Side-chain replacements in a nanobody against a phospholipid transport protein

The target was the phospholipid transport system transporter-binding protein from Gammaproteobacteria.

Target sequence: MSERFTLEHRSDTQARVCGRIDVDNAARALAAGEPLSVARGRLEIDLKDLQSADSVTLAVLLAWSARARRSGGELVYRDVSPRLRSIAHLSDAEGLLGIESRDN

Starting nanobody, numbered sequentially along the chain: EVQLVESGGRLVRTGGSLRLSCAASGSTISDYVVGWFRQAPGKEREVVALISGSGDDTWHADFVKGRFTISRDNAKNTVYLQMNSLKPEDTAVYYCAAATRYSDEQYWGQGTQVTVSS

Structure prediction before any mutation:
Amino acid sequence: MSERFTLEHRSDTQARVCGRIDVDNAARALAAGEPLSVARGRLEIDLKDLQSADSVTLAVLLAWSARARRSGGELVYRDVSPRLRSIAHLSDAEGLLGIESRDN
Amino acid sequence: EVQLVESGGRLVRTGGSLRLSCAASGSTISDYVVGWFRQAPGKEREVVALISGSGDDTWHADFVKGRFTISRDNAKNTVYLQMNSLKPEDTAVYYCAAATRYSDEQYWGQGTQVTVSS
């Protein structure tokens, strides 16, 4: 199976990312995110099958989120891996990813 | 299909400023998302800033917050990175890259060296 990332819409409000984002596909990954703000509202992005969890991956996700917010929408990331959540926490980026640690 | 040439990298002192240019040929750069990337010695390449084809949407990495600004001049087919308040940790080779959603290709320039001395 290919280890390349894919981005697929499952509905007008839900999308899914699979595979890996790295420096060799980062510009393409960023370009692929252009339509993610199409509904001018909220789009949930499922990260369960995202296999990469490094600083390049975080940068792409943050850029997608920033673009959506500047376009009047918001991305909400779901199923963020423990490693990616840890990197986001160290960078004070948890809020920008839309992950909240209020489990109670 | 698009060819990118970076320029403007040089040695500067801490606190100084530089403006990098990414000149495009072979295609109209306005069709492309463009990013600036950098690779410091001993580190992996990282994303610095991004700009949409229209220039209306930009993103900057937290490590350059408020100091670097990406911009574009589509009439000149060129994308810029204005770098202010430079620090030694900004020392790296800086690359521009361009991509569209219509292609799997990611086009890179050759890079330009920025060195920030103490």
């Amino acid at each position: 199976m290919s280890e390349r990332f894919t981005l697929e819409h499952r509905s007008d409000t839900q999308a899914r990312v699979c595979g890996r984002i790295d420096v060799d596909n980062a510009a393409r990954a960023l370009a692929a995110g252009e339509p993610l703000s199409v509904a001018r509202g909220r789009l949930e992005i499922d990260l369960k099958d995202l296999q990469s969890a490094d600083s390049v991956t975080l940068a792409v996700l943050l850029a997608w989120s920033a673009r959506a917010r500047r376009s009047g929408g918001e991305l909400v990331y779901r199923d963020v891996s423990p490693r990616l959540r840890s990197i986001a926490h160290l960078s004070d980026a948890e809020g920008l990813l839309g992950i909240e640690s209020r489990d109670n | 299909e698009v060819q990118l040439v970076e320029s403007g990298g040089r040695l500067v002192r801490t606190g100084g400023s530089l403006r990098l240019s990414c000149a495009a040929s072979g295609s109209t750069i306005s069709d492309y998302v463009v990013g600036w990337f950098r690779q410091a010695p001993g580190k992996e390449r990282e994303v610095v800033a991004l700009i949409s084809g229209s220039g209306d949407d930009t993103w900057h990495a937290d490590f350059v917050k408020g100091r670097f600004t990406i911009s574009r001049d589509n009439a000149k087919n060129t994308v810029y990175l204005q770098m202010n308040s430079l620090k030694p940790e900004d020392t790296a080779v800086y690359y521009c890259a361009a991509a569209t959603r219509y292609s799997d290709e990611q086009y890179w320039g050759q890079g330009t060296q920025v060195t920030v001395s103490s």

All structures and outcomes here were computed predictions, not measurements.

With Q106M, binding was predicted to weaken. In the binder's CDR3, Q106 had hydrogen-bonded to the backbone of target V23, A26, A27 and R28. Methionine lacks the amide for these bonds, which may explain why the variant could not be placed reliably. The starting design remained the baseline.

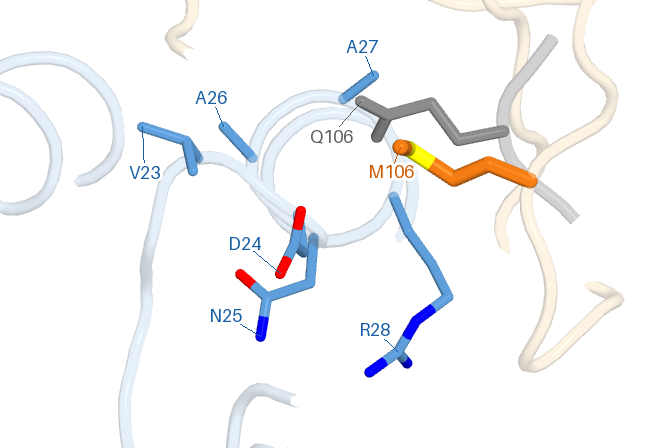
Q106M beside target V23 to R28, with the old side chain gray, the new one orange and target residues blue. The close-ups each come from a single predicted structure, whose polar contacts are dashed; the text counts only contacts that most of the models share.

V33N+L50I+A97S made the nanobody a weaker predicted binder. Its V33 had rested on target A31 and its L50 on target L30, while A97 grazed target A27. No dependable complex emerged, so the loss could not be traced to any one replacement.

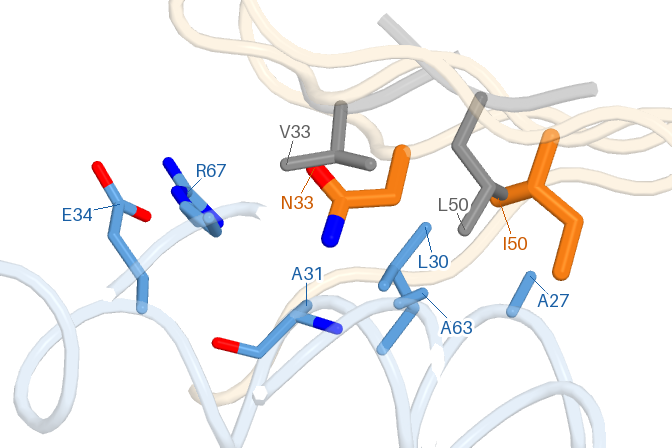
V33N and L50I near target A27, L30, A31 and E34.

Predicted binding after W59I was much improved. The CDR2 tryptophan had lain against target A59 and L62, whereas isoleucine met target L30, A59, V60 and A63. Binder L50 also gained contact with target A26 and A27. The smaller, branched side chain probably let the nanobody settle closer to these nonpolar helix faces. This variant became the baseline.

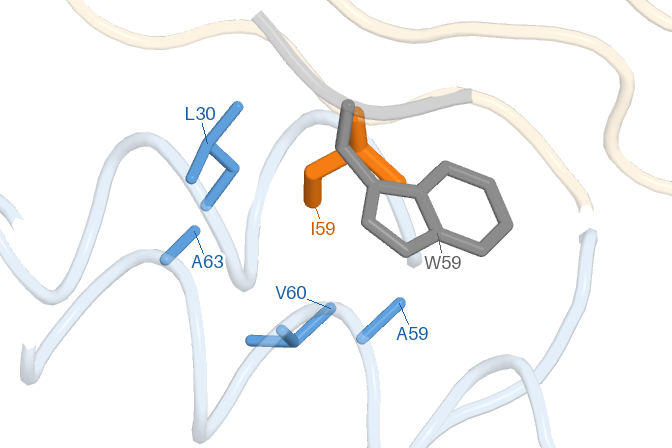
W59I among target L30, A59, V60 and A63, with the old binder laid onto the new pose.

When Q106M was applied to this baseline, binding was expected to weaken greatly. Methionine leaned on target A27 and R28 but made none of glutamine's bonds to the target backbone. Nonpolar contact was apparently a poor substitute at the start of a helix, where exposed backbone groups need polar partners.

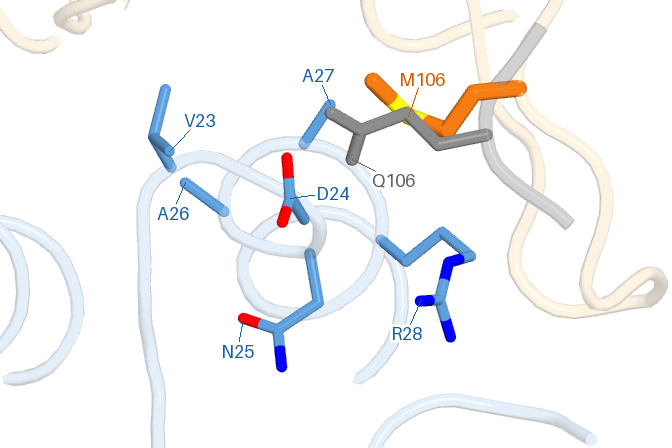
Q106M alongside target V23 to R28.

Q106D left the binder about as potent in the prediction. Aspartate also gave up the backbone bonds, but it formed a salt bridge with target R28, which may have compensated. Binder D104 traded its own bridge to that arginine for a hydrogen bond from its backbone. The baseline kept Q106.

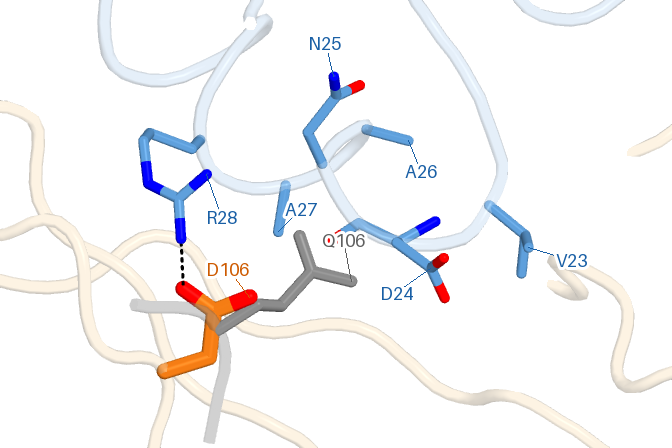
Q106D with target residues V23 to R28.

Modelled binding after I51V+D57Y+D104N was reduced. Binder D57 had formed salt bridges with target R67 and R70, and D104 with target R4 and R28. Tyrosine instead lay against target L30, A63 and R67, while asparagine only brushed R4 and R28. Binder position 51 lost a marginal contact with target L30, and I59 lost target V60. Removing acids that faced arginines was a plausible cause, though no replacement was isolated.

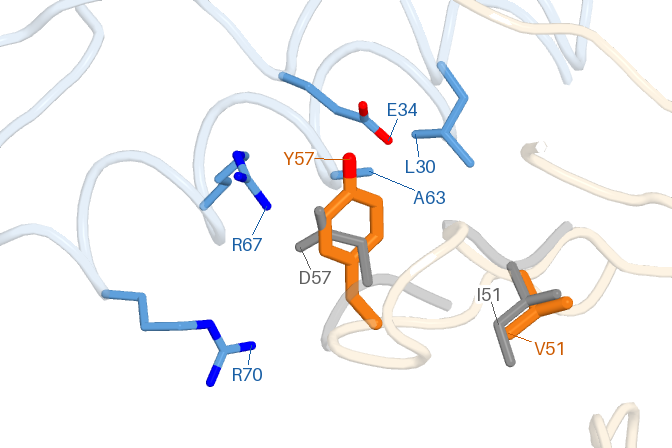
D57Y and I51V near target L30, E34, A63, R67 and R70.

With R101P, binding was predicted to strengthen. In CDR3, proline sat against target A31 and P35 just as arginine had, and binder D104 lost its salt bridge to target R28, so the contacts did not explain the gain. Proline may have stiffened the loop in a useful shape. It joined I59 in the baseline.

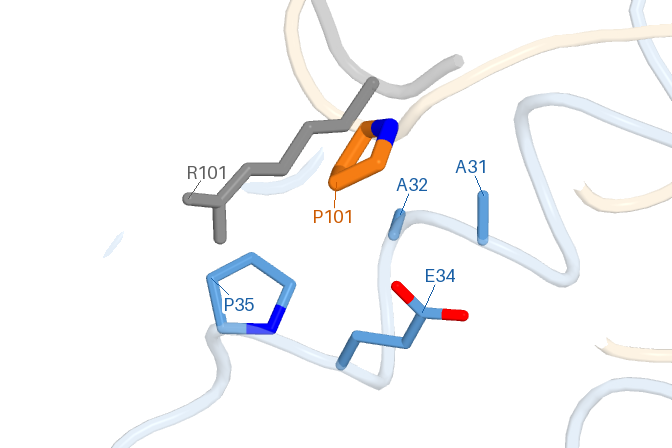
R101P beside target A31, A32, E34 and P35.

D56G made the binder far less potent in the model. The CDR2 aspartate had only skimmed target R70, glycine made no lasting contact, and the backbone of binder G53 gained a hydrogen bond to target E34. These small changes hardly accounted for the loss; perhaps another glycine left the loop too flexible.

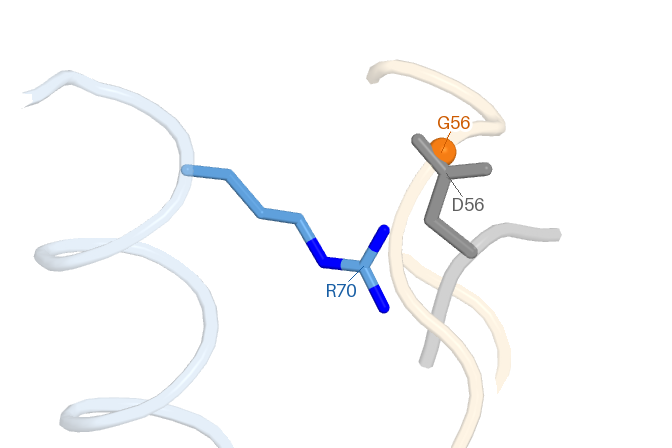
D56G and target R70.

Computed binding after L50Y was sharply reduced. Binder L50 had fitted against target A26, A27 and L30, whereas tyrosine kept L30 and reached target A63. Binder V33 lost target A27, and framework residues F37 and V47 left target V23, each finding a different partner. The bulky ring seemed to push the whole interface out of register.

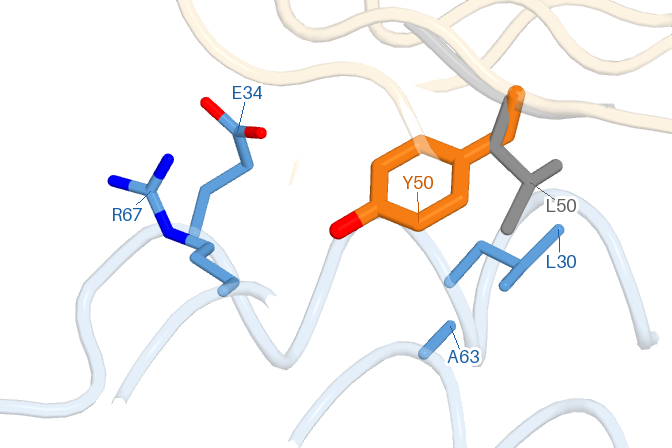
L50Y near target L30, E34, A63 and R67, with the old binder laid onto the new pose.

When D57T+I59W+Q106M was applied, binding was expected to weaken greatly, and no reliable binding geometry was found. The variant removed the acid paired with target R70, the isoleucine against target L30, A59 and V60, and the glutamine holding the target backbone. Both W59 and M106 had already fared poorly in single comparisons.

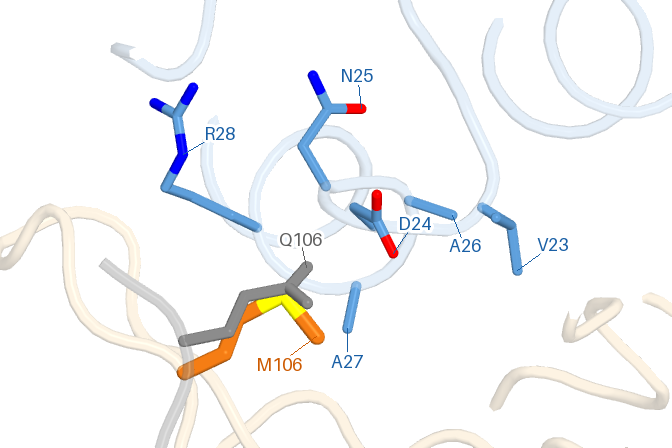
Q106M next to target V23 to R28.

T100S rendered the nanobody a much weaker predicted binder. Its threonine had only light contact with target R28 and A31, and serine retained that with A31. Although binder P101 gained target E34, Q106 lost its bonds to the backbone of target V23 and A26 and its contact with N25. The threonine methyl group may therefore have supported the CDR3 shape that positioned Q106.

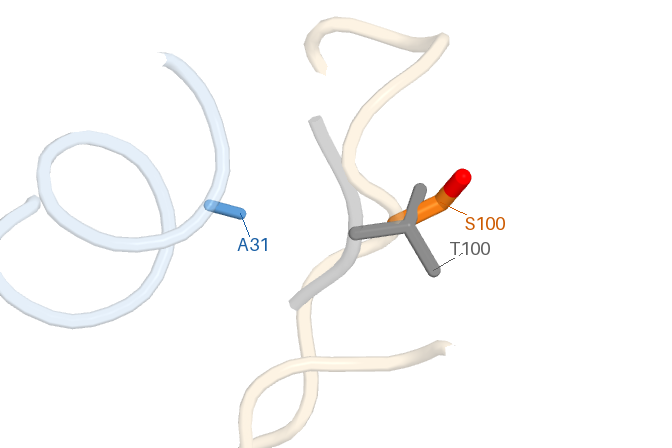
T100S beside target A31.

Predicted binding after V33W fell steeply. In CDR1, valine had nestled against target A27, L30 and A31. The variant had no trustworthy placement, which suggested that an indole ring could not fit so close to the helix.

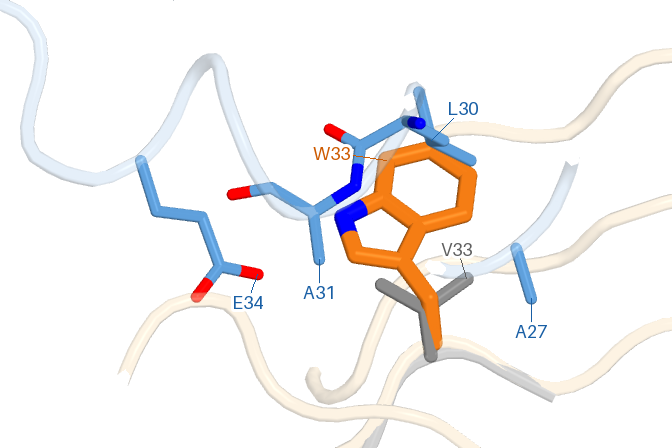
V33W near target A27, L30, A31 and E34, with the variant laid onto the earlier design's pose.

With I59L, binding was predicted to weaken greatly. Leucine still met target A59 and V60 but lost target L30. These side chains differ in where they branch, so the site apparently selected for shape as well as hydrophobicity, with isoleucine spanning both target helices.

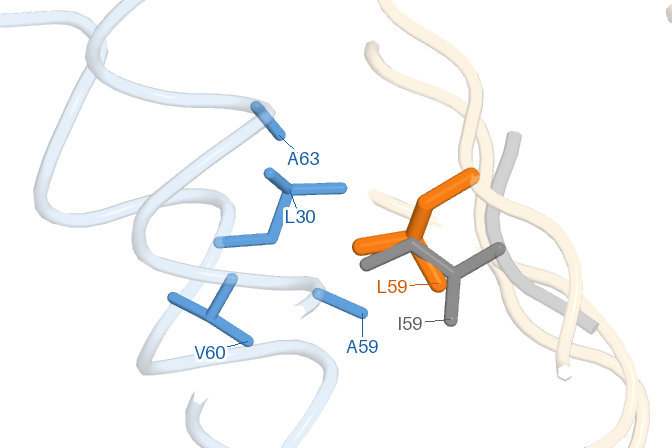
I59L among target L30, A59, V60 and A63.

D104N left predicted potency about the same. In this baseline, binder D104 only grazed target R4 and R28, and asparagine still grazed R28. The charge seemed to contribute little here, and the replacement was not carried forward.

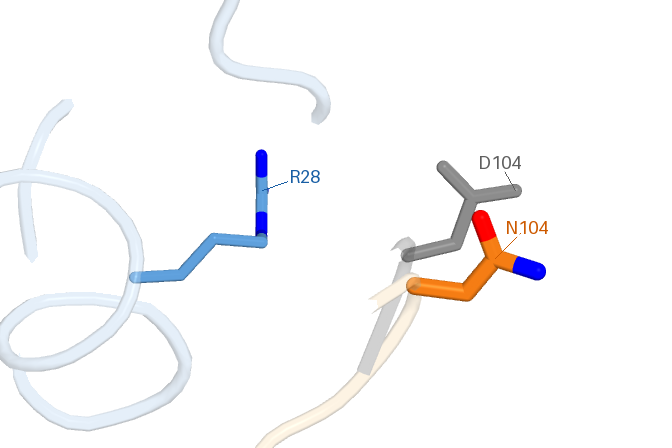
D104N and target R28.

Modelled binding after V33T+G53S+D56Y was improved. Binder T33, similar in shape to valine, kept the contacts with target A27, L30 and A31 and added a hydrogen bond to target E34. Binder S53 bonded to the same glutamate, while Y56 remained at the fringe of target R70. Hydroxyl groups suit a carboxylate and offered a likely explanation, but none of these replacements was tested alone. All three entered the baseline.

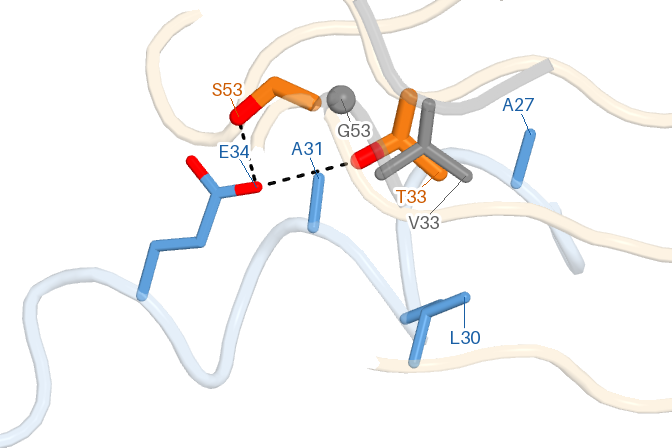
V33T and G53S beside target A27, L30, A31 and E34.

When L50I+P101W+Q106F was applied, binding was expected to drop sharply. The variant altered the leucine against target A26, A27 and L30 and the proline against target A31 and P35, and it exchanged the backbone-binding amide for a nonpolar ring. The complex could not be modelled with confidence, leaving each replacement's share unknown.

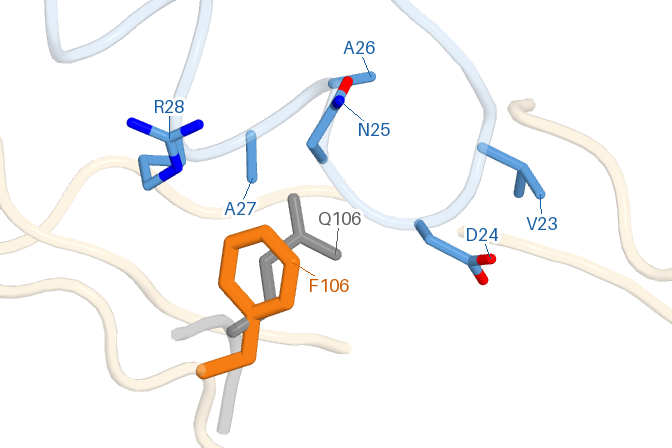
Q106F alongside target V23 to R28.

D57S+D104G+Q106D made the binder less potent in the prediction. Only glancing contacts replaced the salt bridges from binder D57 to target R70 and from D104 to target R4, and the bonds from Q106 to the target backbone. Binder T33 and S53 also lost their bonds to target E34. This time D106 formed no bridge to target R28, so its earlier tolerance may have depended on its surroundings.

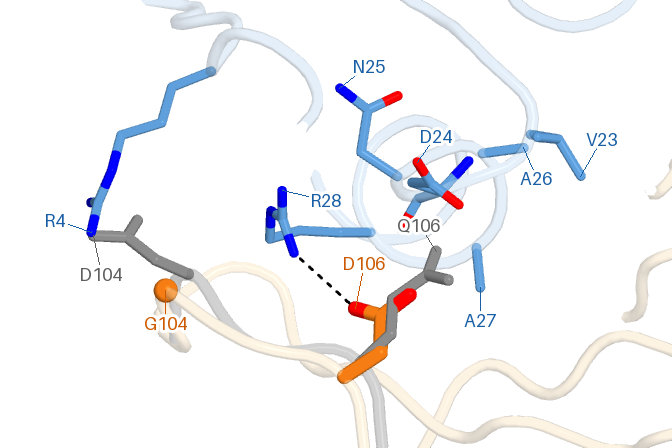
Q106D and D104G near target R4 and V23 to R28.

The best design overall carried V33T+G53S+D56Y+W59I+R101P. Its interface was modelled with confidence, and it was predicted to bind far better than the starting nanobody.

Final sequence: EVQLVESGGRLVRTGGSLRLSCAASGSTISDYTVGWFRQAPGKEREVVALISSSGYDTIHADFVKGRFTISRDNAKNTVYLQMNSLKPEDTAVYYCAAATPYSDEQYWGQGTQVTVSS

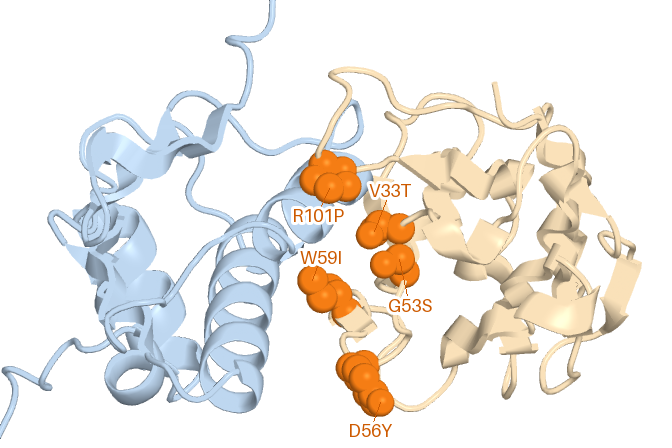
The whole final complex, with the target pale blue, the binder pale orange and side chains that differ from the start as orange spheres.

Against this target, the predictions favored compact, closely fitted side chains around target L30: isoleucine at binder position 59, leucine at 50, and threonine or valine at 33. Binder F37 and V47 covered target V23, and A99 lay against target A27 and R28. In CDR3, the predictions favored glutamine at 106 to bond with the target backbone, alongside threonine at 100 and proline at 101. Around this core, the best design offered hydroxyls at 33 and 53 to target E34 and an acid at 57 to target R70, although the evidence for these came only from combined replacements. The charge at binder position 104 seemed dispensable when tested alone. The predictions disfavored aromatic bulk at binder positions 33, 50 and 59, leucine at 59, nonpolar side chains at 106, and trimming position 56 to glycine or 100 to serine, even though those two positions scarcely reached the target.